# Editing a helical minibinder against a Novosphingobium host attachment protein

The starting design is a 72-residue helical minibinder that rests its first and third helices against a host attachment protein from an unclassified Novosphingobium. The target sequence may represent a single domain of that protein. All structures and binding effects described here come from computation, not from experiment.

Target sequence: MLLPHAAVVVIVDGHGWSLLRNGGNETEPELHALPLPELVEHNHGSGGRHGSSSGGTSAHQMREDAHAAAVADWLNRQVAGHKLEHIVVIATPRTLGELRRHYTPAVERALVGELAKNLLGRQPQEVLQALRAPLQ

Starting binder sequence: SEAQRLMREIARFFKYLHKYSDDEVERNFPRIKRAYERLKKLPISAEDRETFGEMYAYFKEQYEERMRRRAQ

The predicted pose of the binder on its target:
């Protein structure tokens, strides 16, 4: 996967996230950490699931899904506000599936690629290596 | 290889799951379940086994939720 200049790499798992930006180009990428904004956790379940549900989703999973929704909401706002143009999302499979449920069409158009991996906490060089591997 | 073909099939369905109608998910779930059950029997890396296990678990949960909604 090739990263445009200024592309933002968003790395998410069930509990946390990180942001990197490519200060280089597609041929010579260079990822630098960005400060994390504070996420706004909202009642994404206010029109759906509530409280102590026994319907197959644990409280742990509900917190993780709420985290994914908050990250997606942040991405939606940044892209709508023209603060992000090109994004790559790297997330565990469940988190990635939940993120996708919340994307606007604008975010979907801004996606350069996705990677279903848990890379939170890895060094920028390791992230670049994962993005350069033969992937589909 | 057979494993790569099955992984691509499951990953593609997972990638577009949020865009599929309930009818489309219902029609395709048996095929993806069979693909995953076959994949489990093949020699694949521990990382791939974990990743596709999580993909299938999520997709199965989404399938069950959609079928429950349709029953109402």
């Amino acid at each position: 996967m090739l990263l445009p200049h200024a592309a933002v790499v968003v790395i998410v798992d069930g509990h946390g996230w990180s942001l990197l930006r490519n200060g280089g180009n597609e041929t010579e990428p260079e990822l630098h950490a960005l400060p994390l904004p504070e996420l706004v956790e909202h009642n994404h379940g206010s029109g759906g699931r509530h409280g102590s549900s026994s319907g197959g989703t644990s409280a742990h999973q509900m917190r993780e899904d709420a985290h994914a929704a908050a990250v997606a909401d942040w991405l939606n706002r940044q892209v709508a506000g023209h603060k992000l143009e090109h994004i790559v999302v790297i997330a565990t499979p469940r988190t990635l599936g939940e993120l996708r449920r919340h994307y606007t069409p604008a975010v979907e158009r801004a996606l350069v690629g996705e990677l279903a991996k848990n890379l939170l906490g890895r060094q920028p060089q390791e992230v670049l290596q994962a993005l350069r591997a033969p992937l589909q | 290889s057979e494993a790569q073909r099955l992984m691509r099939e499951i990953a593609r369905f997972f990638k577009y799951l949020h865009k599929y109608s309930d009818d489309e998910v219902e029609r395709n779930f048996p095929r993806i379940k069979r693909a995953y059950e076959r994949l489990k029997k093949l020699p694949i890396s521990a990382e791939d086994r974990e990743t596709f296990g999580e993909m299938y678990a999520y997709f199965k949960e989404q399938y069950e939720e959609r079928m429950r909604r349709r029953a109402q």

The site centers on a helical stretch of the target running from Pro93 to Arg101. From binder helix 1, Phe14 lies against target Pro93, Leu96 and Gly97, Lys15 against Arg100, and His18 against Arg100 and Arg101, while Lys19 forms a salt bridge with target Glu108.

From binder helix 3, Glu54 and Met55 both meet target Pro93. Binder Tyr58 covers target Arg94, Gly97 and Glu98 and hydrogen-bonds to Glu98. Two more salt bridges join binder Glu47 to target Lys117 and binder Glu61 to target Arg94.

Each step makes one edit to the baseline, the best design up to that point.

## 1. V25L

Binder Val25, in helix 2, has no consistent contact with the target. With leucine in its place, the design outperforms the start in silico, and V25L enters the baseline.

Leu25 also stays off the target, although binder His18 gains a hydrogen bond to the backbone of target Gly97. Leucine favors helices more than valine does, so it may steady the binder's fold and help the interface indirectly.

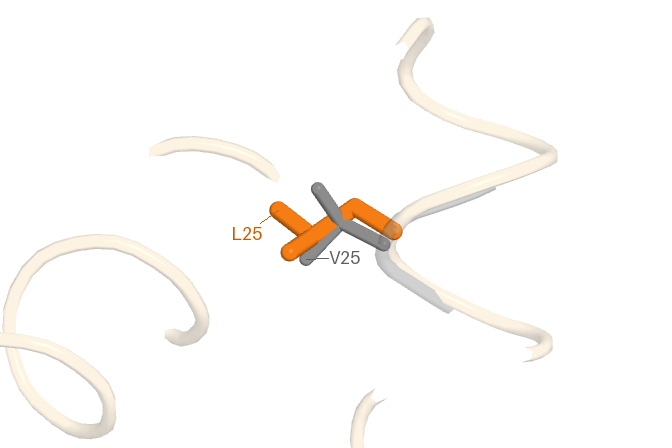
V25L is shown with the old side chain in gray and the new one in orange; target residues, blue in these close-ups, are too distant to appear. The close-ups each come from a single predicted structure, whose polar contacts are dashed; the text follows the consensus of the predictions, so the two can differ.

## 2. T51M

Thr51, in binder helix 3, only grazes target Pro93 and Ala116. The methionine variant comes out behind in the prediction and is dropped.

Met51 rests against target Ala116 and Lys117, so fuller contact brings no predicted benefit. The long side chain may crowd the area where binder Glu47 pairs with Lys117.

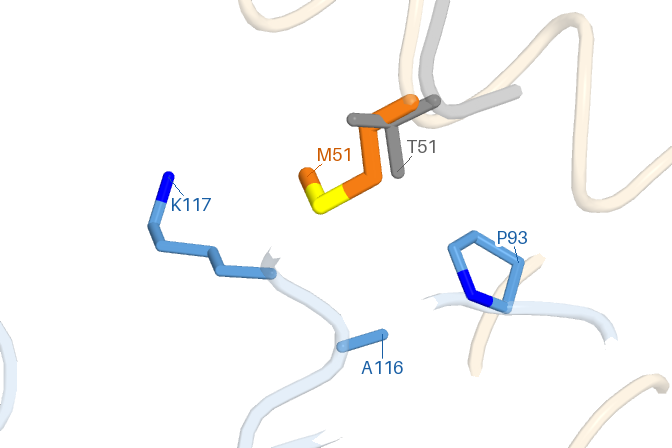
T51M is shown with target Pro93, Ala116 and Lys117.

## 3. E54F

Binder Glu54, in helix 3, sits against target Pro93. Substituting phenylalanine gives a design that underperforms in silico, so glutamate stays.

Phe54 still meets Pro93, and the contacts alone do not explain the loss. Aromatic rings often stack well on proline, but an acid may be better suited to a spot so near the positive target Arg94.

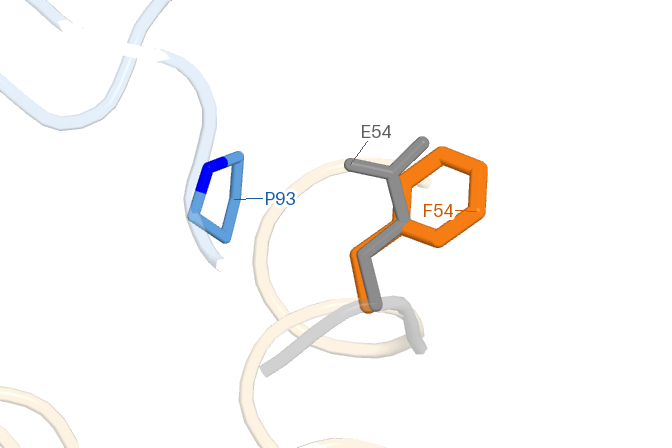
E54F is shown with target Pro93.

## 4. E61K

In the baseline, Glu61 of binder helix 3 forms salt bridges with target Arg49 and Arg94. Reversing its charge with lysine puts the design far behind in the prediction, and the edit is discarded.

Lys61 hydrogen-bonds to the target's Gln61, but both salt bridges are gone and its positive charge lies close to Arg94. Exchanging attraction for repulsion probably costs much more than the hydrogen bond returns.

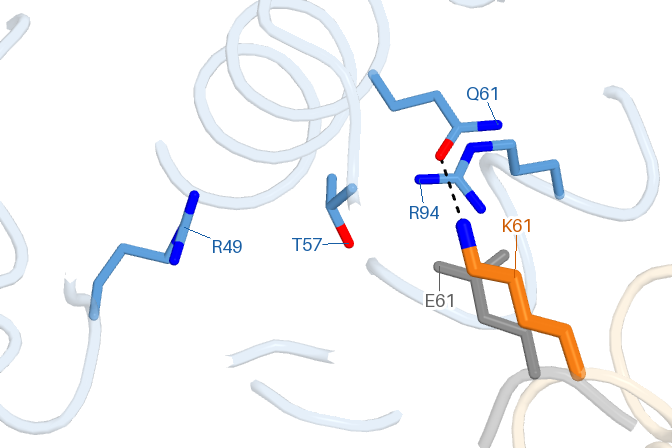
E61K is shown with target Arg49, Thr57, Gln61 and Arg94.

## 5. E61H

Histidine now replaces binder Glu61, the partner of target Arg49 and Arg94. This design underperforms the baseline by a wide margin in silico and is not kept.

His61 only brushes target Thr57 and Arg94, and binder His18 loses its hydrogen bond to the target Gly97 backbone. Histidine is mostly neutral, which suggests that losing the negative charge is damaging even without added repulsion.

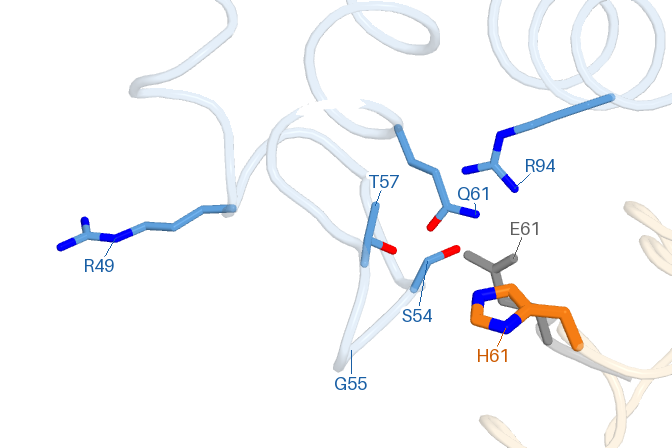
E61H is shown with nearby target residues, including Arg49, Thr57, Gln61 and Arg94.

## 6. E61W

The same binder glutamate, bridging the two target arginines, is changed to tryptophan. In the prediction the variant comes out far behind, and Glu61 remains.

Trp61 makes only glancing contact with target Gly56, Thr57 and Arg94, and the bond from binder His18 to target Gly97 again disappears. A large ring can stack against arginine, but here it seems no substitute for an ion pair. All three replacements remove the negative charge, the likeliest common cause.

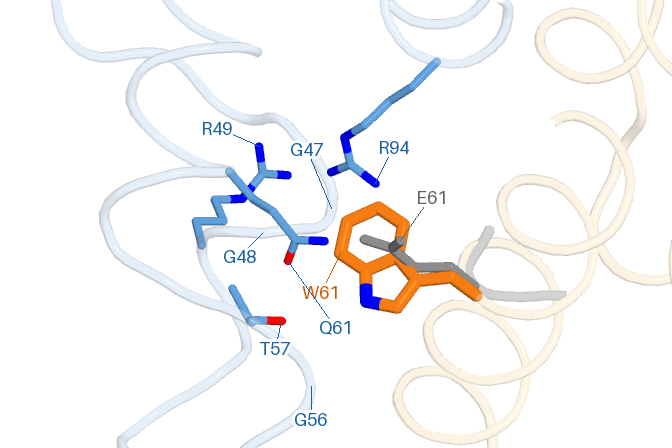
E61W is shown with nearby target residues, including Arg49, Gly56, Thr57 and Arg94.

## 7. Y58I

Tyr58, in binder helix 3, lies across target Arg94, Gly97 and Glu98, with hydrogen bonds to the backbone of Gly97 and Glu98 and to the Glu98 side chain. Isoleucine at this position underperforms heavily in silico, so tyrosine is retained.

Ile58 contacts just Pro93 and Arg94 and cannot form those bonds. Binder Thr51 settles against target Ala116 and binder Glu54 bonds to the target Arg94 backbone, but binder Phe14 loses contact with target Leu96, Gly97 and Arg100. Tyrosine probably both fits the flat surface left by Gly97 and holds the binder in register, though this edit cannot separate the roles of ring and hydroxyl.

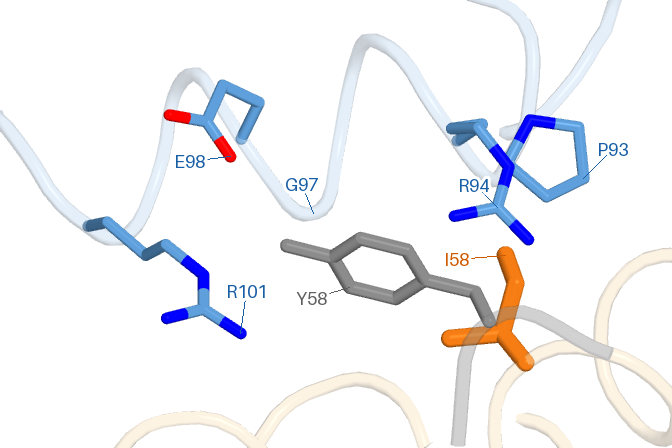
Y58I is shown with target Pro93, Arg94, Gly97, Glu98 and Arg101.

## 8. R68E

Binder Arg68, near the end of helix 3, makes no lasting contact with the target. Glutamate here leaves the design behind in the prediction, and the baseline stands.

Glu68 comes into faint contact with target Ser53, which does little to explain the result. One possibility is that the edit removes favorable charge pairing with the binder's own Glu64 and Glu65.

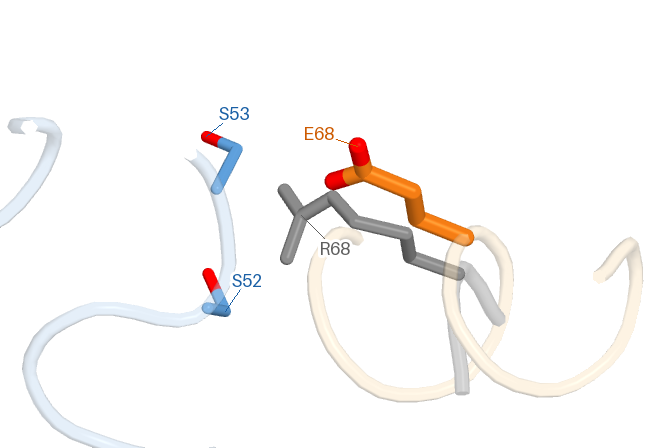
R68E is shown with target Ser52 and Ser53.

## 9. E54Y

Tyrosine takes the place of binder Glu54, which rests on target Pro93. In silico the design underperforms by a large margin, and the edit is set aside.

Tyr54 keeps the Pro93 contact and gains no other. Its hydroxyl adds polarity without restoring the charge. As with phenylalanine, ring bulk or the missing acid may be responsible, but the contacts do not settle which.

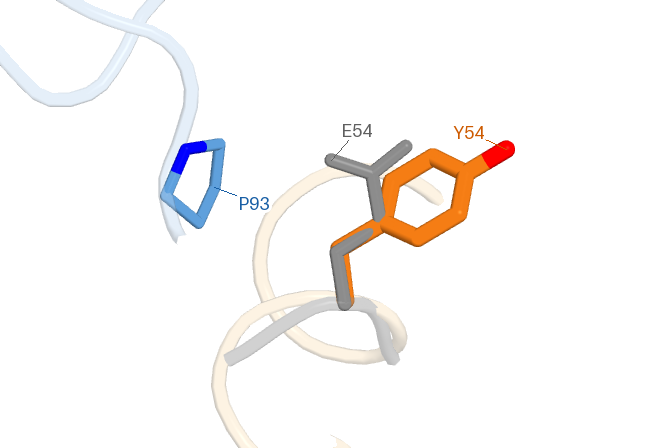
E54Y is shown with target Pro93.

## 10. F13L

Phe13, in binder helix 1, does not engage the target, although its neighbor Phe14 does. The leucine variant comes out ahead in the prediction, and F13L joins V25L in the baseline.

Leu13 makes no regular target contact either, and binder Phe14 loses its contact with target Leu96. The interface therefore offers no clear explanation. A smaller hydrophobic side chain may fit better among the binder's own helices.

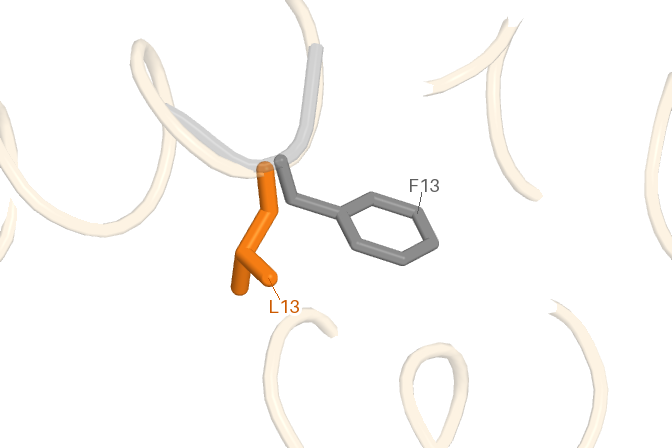
F13L is shown, with no target residue near enough to draw.

## 11. F52H

Binder Phe52, in helix 3, has no persistent partner on the target. With histidine there, the design performs about level with the baseline in silico, and the edit is not adopted.

His52 skims target Gln136, the last residue of the chain shown. Such a marginal contact probably adds little, and the position appears to accept either ring.

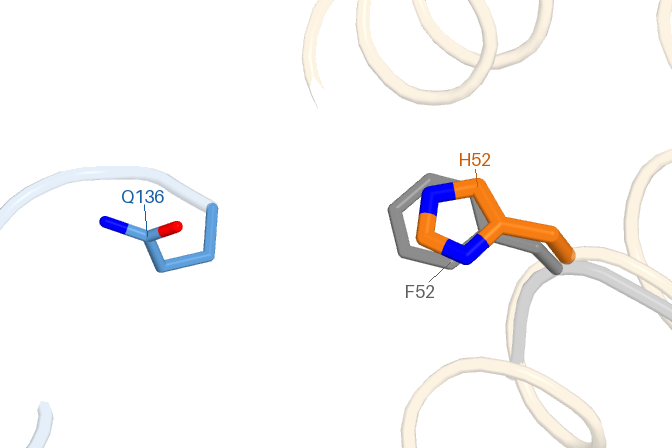
F52H is shown with target Gln136.

## 12. H18F

In the current baseline, His18 of binder helix 1 leans on target Arg100 and Arg101, without the earlier hydrogen bond to Gly97. Phenylalanine comes out roughly even in the prediction, so histidine stays.

Phe18 lies against target Gly97 and Arg101. It trades one packing partner for another, which may be why little changes in this background.

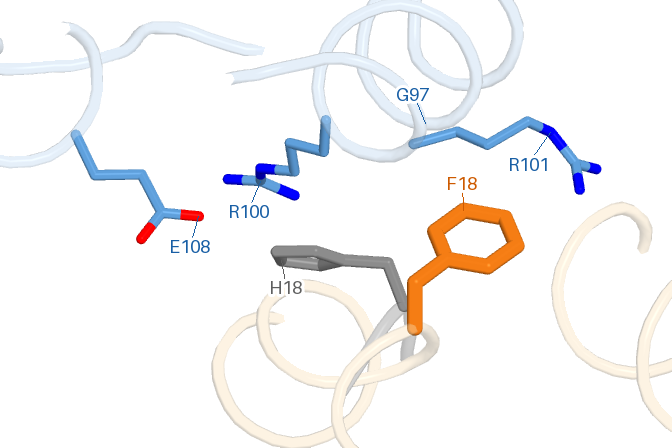
H18F is shown with target Gly97, Arg100, Arg101 and Glu108.

## 13. K15R

Binder Lys15, in helix 1, runs alongside target Arg100. An arginine at this position essentially ties the baseline in silico and is not carried forward.

Arg15 keeps the same contact, while binder His18 gains a hydrogen bond to target Glu108 with no evident predicted benefit. Lysine and arginine are both long and positive, and they probably serve alike here.

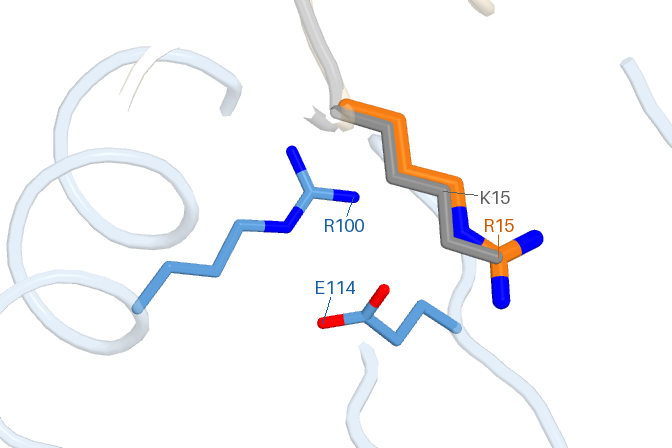
K15R is shown with target Arg100 and Glu114.

## 14. E9L

Glu9, in binder helix 1, lacks any regular contact with the target. Changing it to leucine yields a design that outperforms the baseline in silico, and E9L is kept alongside V25L and F13L.

Leu9 also stays clear of the target, so the contacts do not account for the gain. It lies one helical turn from binder Leu13 and might improve the binder's internal packing.

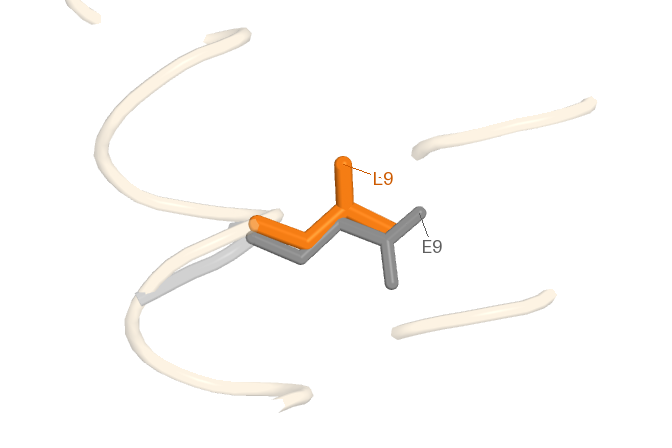
E9L is shown, with the target too far away to appear.

## 15. E54W

Binder Glu54, still in contact with target Pro93, is replaced by tryptophan. The prediction puts this design far behind, and the baseline is unchanged.

Trp54 meets Pro93 as the other rings did. All three aromatics preserve that contact yet lose ground, with the two larger ones losing most. This pattern suggests limited room, perhaps combined with a preference for negative charge near target Arg94.

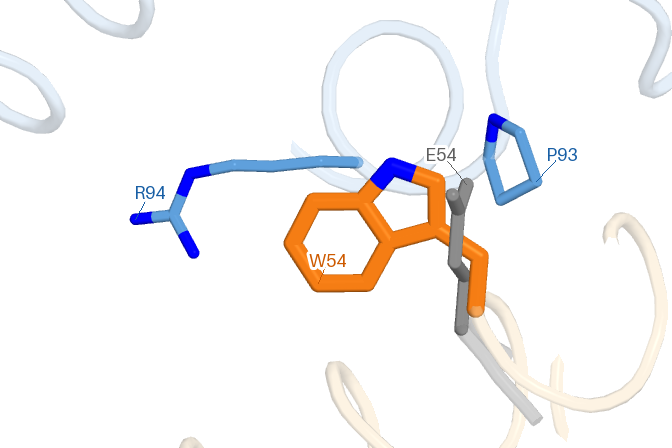
E54W is shown with target Pro93 and Arg94.

## 16. E47R

Glu47, early in binder helix 3, forms a salt bridge with target Lys117. The arginine variant comes out about even in the prediction and is not taken up.

Arg47 loses the bridge and sits near the like charge of target Arg122. Since the charge reversal at binder position 61 was so costly by comparison, this peripheral bridge probably contributes little, perhaps because water screens it.

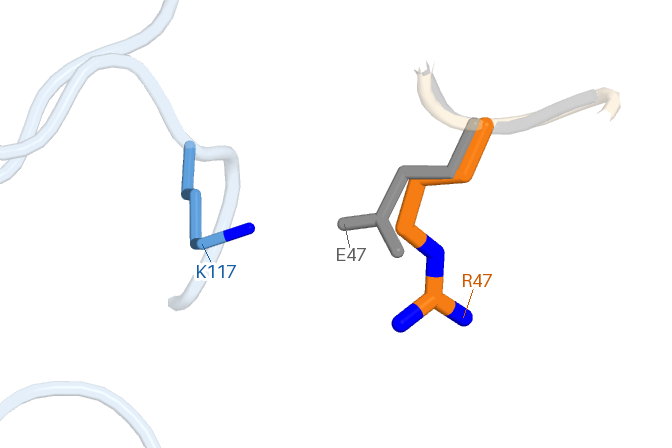
E47R is shown with target Lys117.

## 17. H18F

Phenylalanine is tried again at binder position 18, now with Leu9 present. In this baseline, His18 contacts target Arg100 and Arg101 and also hydrogen-bonds to the Gly97 backbone. The edit underperforms in silico, and His18 is retained.

Phe18 again rests on Gly97 and Arg101, while binder Phe14 loses its own contact with Gly97. Unlike in step 12, there is a hydrogen bond to give up, and phenylalanine cannot make it. That difference may explain why one edit has two outcomes.

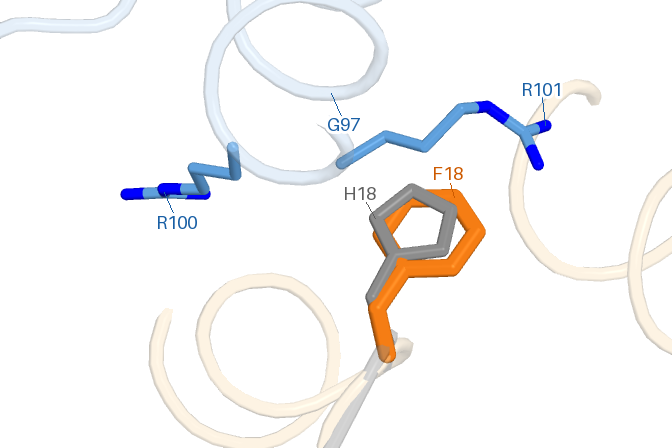
H18F is shown with target Gly97, Arg100 and Arg101.

## 18. Q62Y

Binder Gln62, in helix 3, hydrogen-bonds to target Arg101. With tyrosine instead, the design comes out behind in the prediction, and glutamine stays.

Tyr62 makes only slight contact with Arg101, and binder Phe14 loses contact with target Arg100. The flexible amide probably reaches the arginine in a geometry that the rigid ring cannot match.

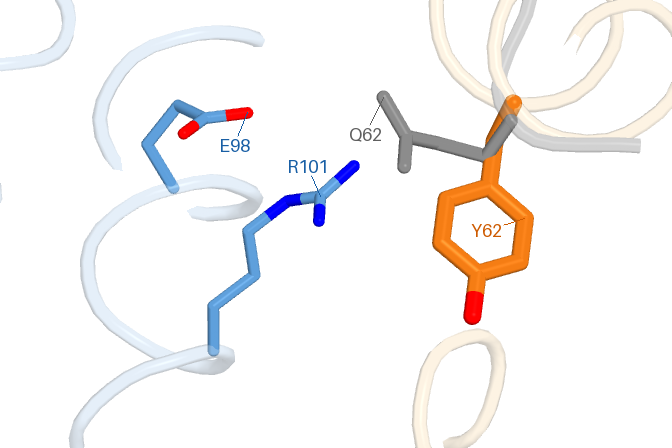
Q62Y is shown with target Glu98 and Arg101.

## The resulting design and what the target favors

The best design overall carries E9L, F13L and V25L. It far outperforms the start in silico, and its interface is predicted with confidence.

Final binder sequence: SEAQRLMRLIARLFKYLHKYSDDELERNFPRIKRAYERLKKLPISAEDRETFGEMYAYFKEQYEERMRRRAQ

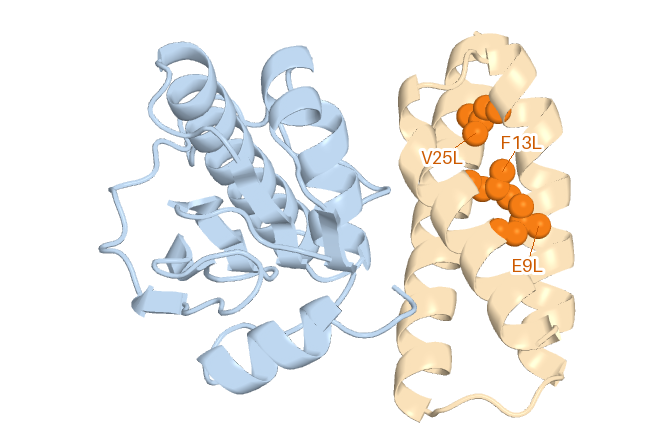
The final complex is shown with the target in pale blue, the binder in pale orange and the side chains that differ from the start as orange spheres.

None of the three leucines makes a consistent target contact, so their benefit probably arises within the binder. The original interface is largely preserved, with binder Arg8 now against target Leu135, His18 bonded to the target Gly97 backbone and Gln62 bonded to target Arg101.

The predictions most strongly favor tyrosine at binder position 58, covering target Gly97 and bonding to Glu98, and glutamate at position 61, paired with target Arg94. They also favor glutamate over aromatics at position 54, beside target Pro93, and side chains able to hydrogen-bond at 18 and 62, namely histidine and glutamine. Binder Phe14, Met55 and Lys19 supply further packing and a salt bridge, but their importance is untested. Positions 15, 47 and 52 tolerate the alternatives tried.

The predictions argue against removing the negative charge at binder position 61, replacing Tyr58 with a shorter aliphatic residue, adding bulk at 51, 54 or 62, and reversing the charge at 68. Overall, they favor keeping the aromatic and polar contacts along the target's Pro93 to Arg101 helix while refining the binder away from the interface.